# Nanobody substitutions against a ribonuclease P protein

An aspartate on a helix, flanked by an alanine and a second aspartate, marked the site examined on the ribonuclease P protein component of *Mesorhizobium japonicum*.

Target sequence: MGQNPKRLLKRAEFLAVRRGEKRRGRFFLVEVLDRGDGGVPRVGYTVTKKVGNAVVRNRVRRRLKEAVRVHAADDMVPGNDYVIVGRDDALRAPFGQLKAELSRRFRGTR

Starting nanobody (VHH): QLQLVESGGGLVQAGGSLRLSCTASGRGFLMGWFRQGPGKEREFVALITSRGGRTYYADSVKGRFTISRDNAKNTLYLQMNSLKSEDTAVYYCAAWEFSPITGDVEGYWGKGTRVTVSS

Predicted complex (target, then binder):
Amino acid sequence: MGQNPKRLLKRAEFLAVRRGEKRRGRFFLVEVLDRGDGGVPRVGYTVTKKVGNAVVRNRVRRRLKEAVRVHAADDMVPGNDYVIVGRDDALRAPFGQLKAELSRRFRGTR
Amino acid sequence: QLQLVESGGGLVQAGGSLRLSCTASGRGFLMGWFRQGPGKEREFVALITSRGGRTYYADSVKGRFTISRDNAKNTLYLQMNSLKSEDTAVYYCAAWEFSPITGDVEGYWGKGTRVTVSS
């Protein structure tokens, strides 16, 4: 039986990505792991506790998910796992800048 | 949610060509083809992104298979040339989209279309 393609990153997979390449942006950090299989890219989200309380962190998480959904997803490279680490600047960042910066970090170009 | 219907499978001689189609009820940010041969696990064949049109292929099919999509028709294609007996499999169309509720990636599969390559 094949794997369910809807499956989110499990804890072990999440932790493995945290040890991968770091691509720092102004509003977030993107951690990247190349699985080597050419398969569906996967994405996870975390927001540092210094950003604020749970309500604030959930808002940042939602902003990042939306920026990926509406724009940056096309730049995800098959075979890669991504973890986006939201930082405090992500809450108030102009959405256009958030989208563009995520796209650059997903592509891996400087 | 997304519904995917494959067509174009059939019997073809080695060295021949076949074109698979997949009609989708909507667009995914990523679409592709996977296959499952007799007694084997499902494996990646080809992927194409929605807006950039970037394509990715398994090493075993590079240079022989071409993935493409027609966004106006919500149709995904796989052109298969220089077919080999090891290409015999059920070919599945797949698509991924973000849940409007959770924002998580959701994947959808078609029922598959059978390709048999005779030598």

That aspartate was target Asp74, with both chains numbered sequentially rather than by an antibody scheme. All structures and binding effects here were computed, and would need experiments to confirm them. Each trial was compared with the baseline, the best design up to that point, and only improvements were carried forward.

## Trial 1: Y56L

Y56L replaced an aromatic binder side chain with a smaller aliphatic one. The starting design had no reliable pose, so the partners of Tyr56 were unknown. Against the target, the substitution made for a worse predicted binder. The variant could not be placed either, leaving the loss unexplained.

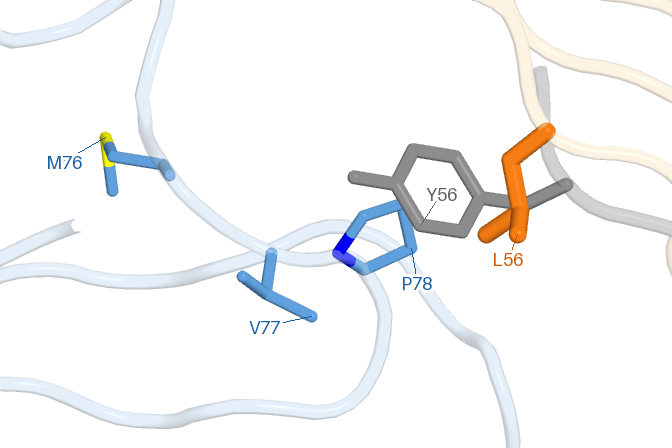
Y56L near target Met76, Val77 and Pro78, with the old side chain gray, the new one orange and target residues blue. Dashes in these pictures mark polar contacts in a single prediction; the description keeps to bonds found in a majority of the models.

## Trial 2: W96Y and F98Y

W96Y and F98Y put tyrosines at two aromatic positions in the binder's CDR3, neither with known contacts. With both, the modelled hold on the target loosened. The pose remained uncertain, and neither substitution could be blamed alone.

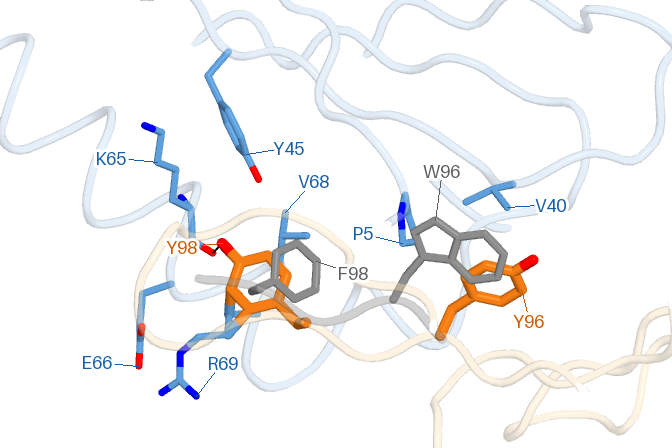
W96Y and F98Y near target Val40, Tyr45, Val68 and Arg69.

## Trial 3: F29I

F29I exchanged a ring in the binder's CDR1, its partners still undefined, for a branched side chain. The expected effect on affinity was detrimental. No dependable pose emerged to show why.

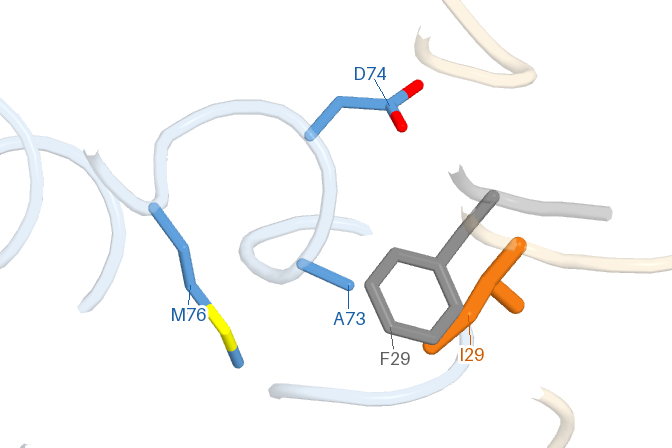
F29I beside target Ala73, Asp74 and Met76.

## Trial 4: L30Y

L30Y enlarged the next binder residue, which also lacked assignable contacts. It made for an essentially unchanged binder in the predictions. The docking stayed unresolved, and the baseline kept Leu30.

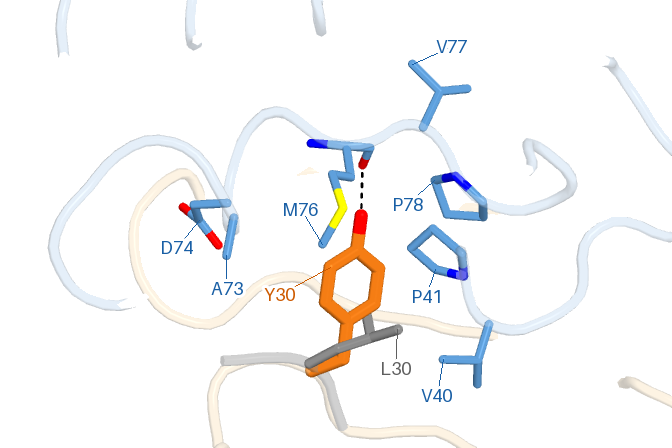
L30Y among target Val40, Pro41, Met76 and Pro78.

## Trial 5: F98I

F98I made binder position 98 aliphatic, where the phenylalanine had no established partners. With it, the predicted hold tightened greatly, and the variant became the baseline. The binder now had a credible pose, with Ile98 resting against Val68, Arg69 and Ala73 of the target helix. A compact, branched hydrophobe probably fitted this surface better than a broad ring.

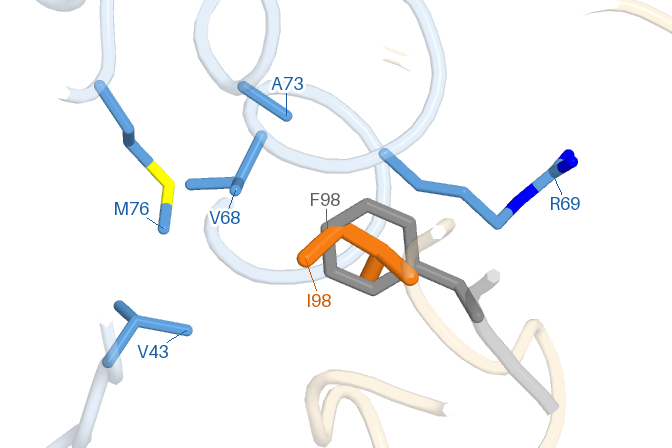
F98I against target Val68, Arg69 and Ala73.

## Trial 6: V105L

V105L lengthened a binder CDR3 residue that grazed target Arg7, Val40 to Val43, and Met76. The computed effect on affinity was detrimental. Leu105 packed against target Val40, and binder Leu30 gained target Pro41. However, binder Arg27 lost its salt bridge to target Asp74, while binder Arg51 and Ile98 lost packing with target Asp75 and Ala73, respectively. The extra bulk may have nudged the binder away from the helix.

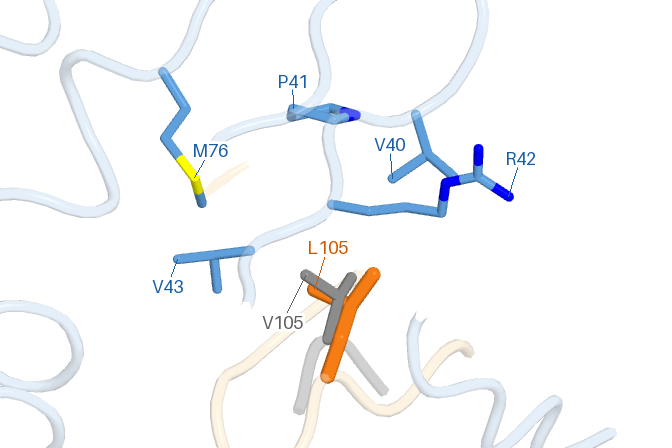
V105L beside target Val40 to Val43 and Met76.

## Trial 7: R27Y

R27Y replaced the binder CDR1 arginine that formed a salt bridge with target Asp74. It made for a worse predicted binder. Tyr27 still hydrogen-bonded to that aspartate, but a neutral side chain probably could not replace the attraction between opposite charges.

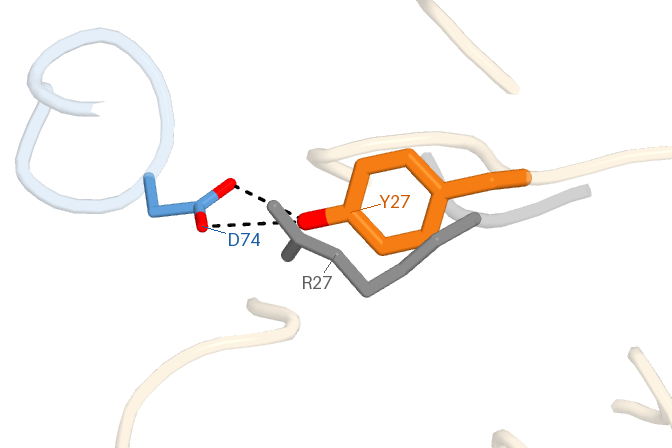
R27Y next to target Asp74.

## Trial 8: L30Y and R51S

L30Y enlarged the binder leucine lying against target Val40. R51S shortened a CDR2 arginine that packed and formed salt bridges with target Asp74 and Asp75, although it also lay near the like-charged target Arg107. With the pair, the modelled hold loosened sharply, and the binder could no longer be placed reliably. Losing the charge pairs was a plausible cause, but L30Y had been neutral only in a design without a clear pose and could have contributed.

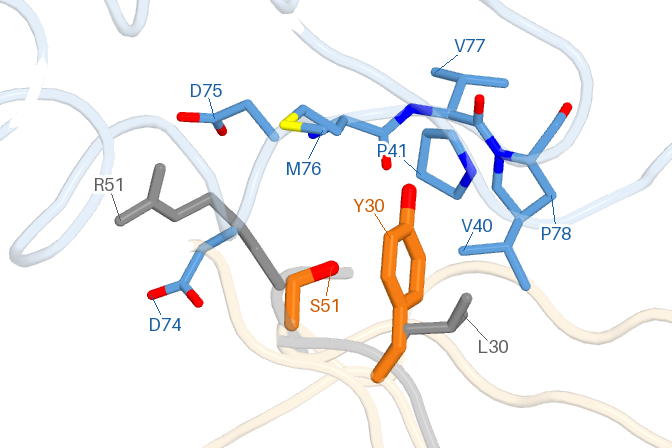
L30Y and R51S laid onto the baseline's pose, near target Val40, Asp74 and Asp75.

## Trial 9: S50G

S50G removed the side chain of a binder CDR2 serine that only brushed target Asp74. The predicted effect on affinity was beneficial, and S50G joined the baseline. Gly50 made similarly faint contact, but neighbouring binder Arg51 exchanged its salt bridge with target Asp74 for a hydrogen bond between their backbones. Glycine's flexibility may have let the loop settle more comfortably against the helix.

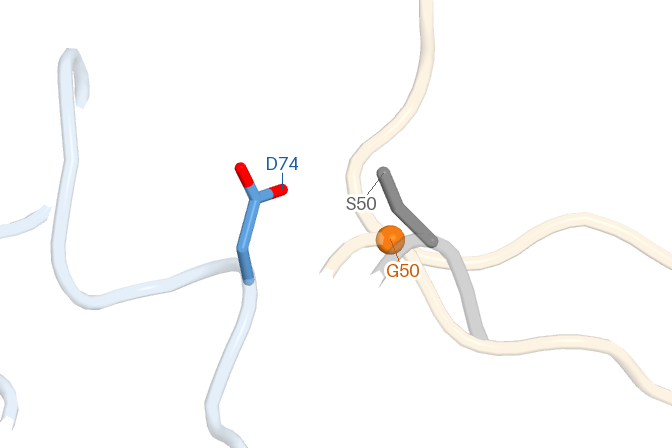
S50G beside target Asp74.

## Trial 10: R54D and V105Q

R54D reversed the charge of a binder residue skimming target Asp75, Met76 and Val77. V105Q put a longer, polar side chain where valine lightly met target Arg7 and Val40 to Val43. Together they made for a far worse predicted binder.

Asp54 had no lasting contact, while Gln105 hydrogen-bonded to the backbone of target Pro41. Binder Thr49 and Arg51 gained contacts, but binder Phe29, Ile98 and Thr102 lost theirs with target Pro41, Ala73 and Lys65, respectively. Repulsion from the target aspartates, crowding at position 105, or both could have been responsible.

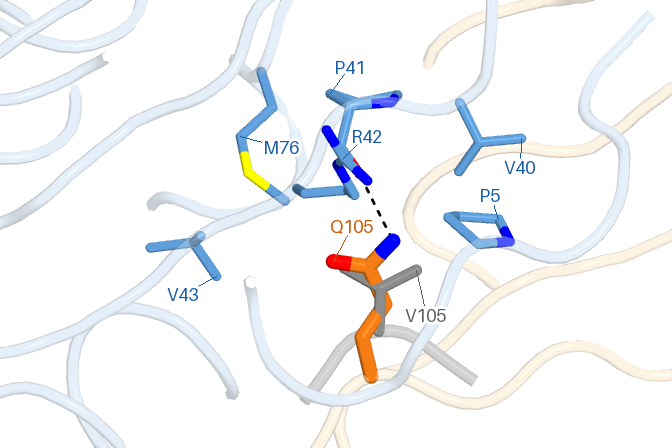
V105Q near target Val40, Pro41, Arg42 and Val43.

## Trial 11: W96F and I101T

W96F shrank the binder ring lying on target Val40, and I101T made a CDR3 residue with no stable target contact more polar. With both, the computed hold tightened, and both entered the baseline.

Phe96 stayed on target Val40, and Thr101 just reached target Lys65. Binder framework residues Phe34 and Phe44 now met target Val40 and Gly38, respectively, and the backbone of binder Gly50 hydrogen-bonded to target Asp74. In exchange, binder Phe29 left target Pro41, and binder Arg51 gave up its backbone-to-backbone bond with Asp74 and its packing with Asp75. The smaller ring may have let the target loop approach the framework, although neither substitution was tested alone.

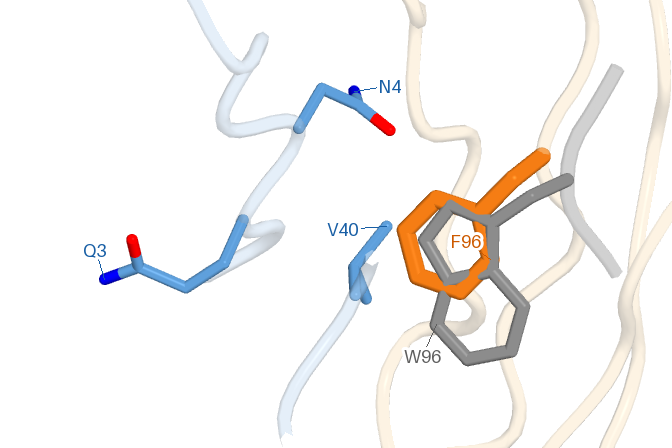
W96F with target Gln3, Asn4 and Val40.

## Trial 12: R51I and I98V

R51I replaced the binder arginine that packed and hydrogen-bonded with target His71 and Asp74 and formed a salt bridge with Asp75. I98V trimmed the residue lying on target Val68, Arg69 and Ala73. The expected effect on affinity was detrimental. Ile51 retained only target Asp74, and Val98 no longer reached target Ala73, though binder Phe29 regained target Pro41. Either shortened side chain could have accounted for the decline.

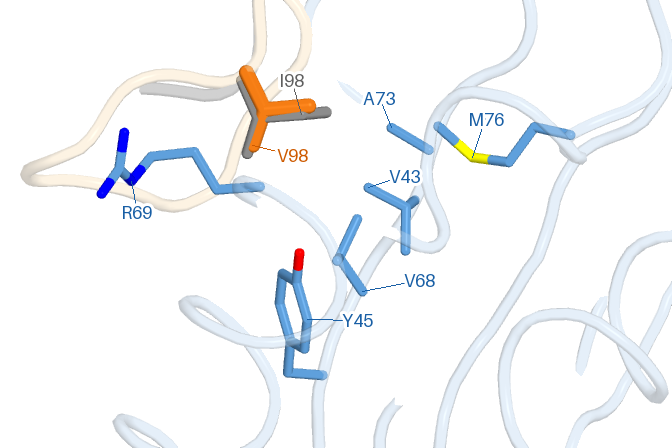
I98V facing target Val68, Arg69 and Ala73.

## Trial 13: T101S

T101S took a methyl group from the binder threonine that grazed target Lys65. It made for a binder predicted to be about the same, so Thr101 stayed. Ser101 touched the lysine just as lightly, suggesting that the methyl contributed little.

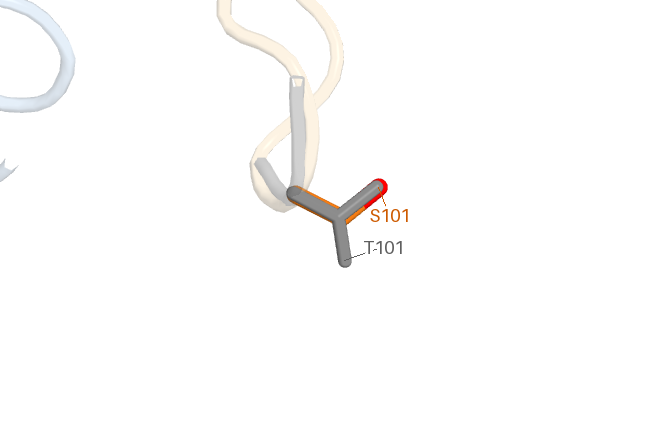
T101S, with no target residue close enough to be drawn.

## Trial 14: V105Y

V105Y placed a large ring where the binder valine skirted target Val40 to Val43 and Met76. With it, the predicted hold loosened greatly. Tyr105 packed along target Leu8 and Val40 to Val43, hydrogen-bonding to the backbones of Pro41 and Val43, and binder Thr49 and Arg51 added contacts. Yet binder Leu30 and Phe34 came away from target Pro41 and Val40, and binder Gly50 lost its bond to target Asp74. As with leucine and possibly glutamine, a larger residue here seemed to win local contacts at the expense of the overall fit.

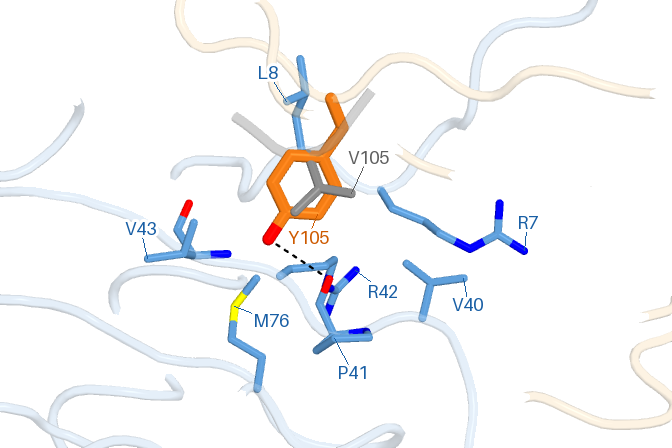
V105Y alongside target Leu8 and Val40 to Val43.

## Trial 15: G107D

G107D added an acidic side chain to a binder CDR3 glycine in marginal contact with target Pro5. The modelled effect on affinity was strongly detrimental. Asp107 lay against target Lys6, but binder Leu30 and Phe34 lost their packing with target Pro41 and Val40, and binder Arg54 lost a salt bridge to target Asp74. The loop may have needed glycine's small size or backbone freedom.

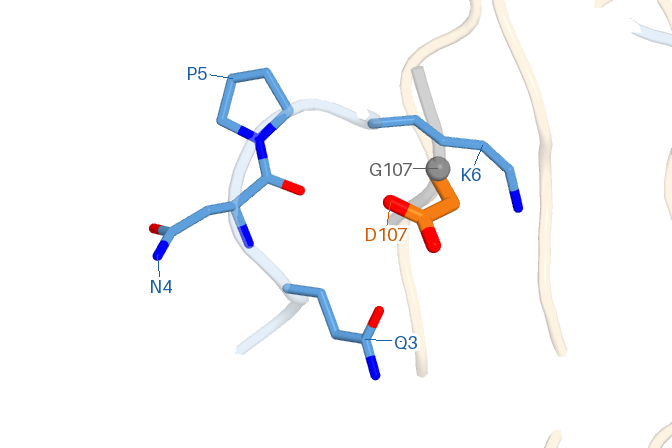
G107D near target Pro5 and Lys6.

## Trial 16: P100Q

P100Q replaced the binder proline resting on target Arg69 with a flexible, polar residue. It made for an effectively unchanged binder in the predictions, and Pro100 was kept. Gln100 packed against the same arginine, so this contact apparently did not require the proline ring.

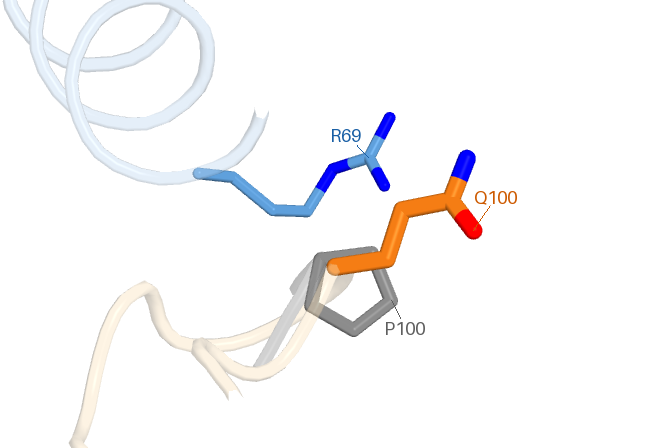
P100Q against target Arg69.

## The design with S50G, W96F, F98I and I101T

The best design was the baseline set in trial 11. It had a confidently modelled interface and was predicted to bind far better than the start.

Final sequence: QLQLVESGGGLVQAGGSLRLSCTASGRGFLMGWFRQGPGKEREFVALITGRGGRTYYADSVKGRFTISRDNAKNTLYLQMNSLKSEDTAVYYCAAFEISPTTGDVEGYWGKGTRVTVSS

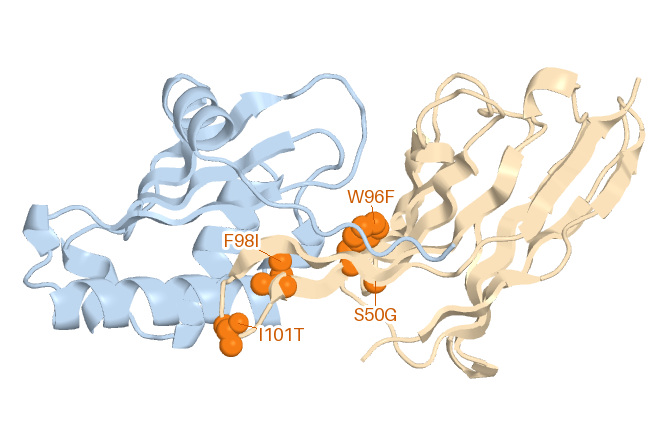
The whole final complex, with the target pale blue, the binder pale orange and the side chains that differ from the start as orange spheres.

## What the target wanted from a binder

The predictions favored positive charge and hydrogen bonding around target Asp74 and Asp75. Binder Arg51 and Arg54 supplied the final salt bridges, while the backbones of Gly50, Arg51 and Gly52 bonded to Asp74. Glycine was preferred to serine at binder position 50, and arginine to tyrosine at 27.

They also favored hydrophobic side chains of the appropriate size. Binder Ile98, the largest single gain, covered target Val68, Arg69 and Ala73, with binder Phe29 nearby on target Ala73, Asp74 and Met76. Binder Leu30, Phe34, Phe44 and Phe96 held the target loop from Gly38 to Pro41, and binder Leu47 and Tyr56 met target Pro78. The backbones of binder Thr102 and Gly103 bonded to target Lys65 and Tyr45, while binder positions 100 and 101 tolerated glutamine and serine.

The predictions disfavored an aromatic ring at binder position 98, the aliphatic replacements tried at 29 and 56, residues larger than valine at 105, and aspartate at 107. Variants lacking Arg51 or Arg54 also fared worse, though each carried a second substitution.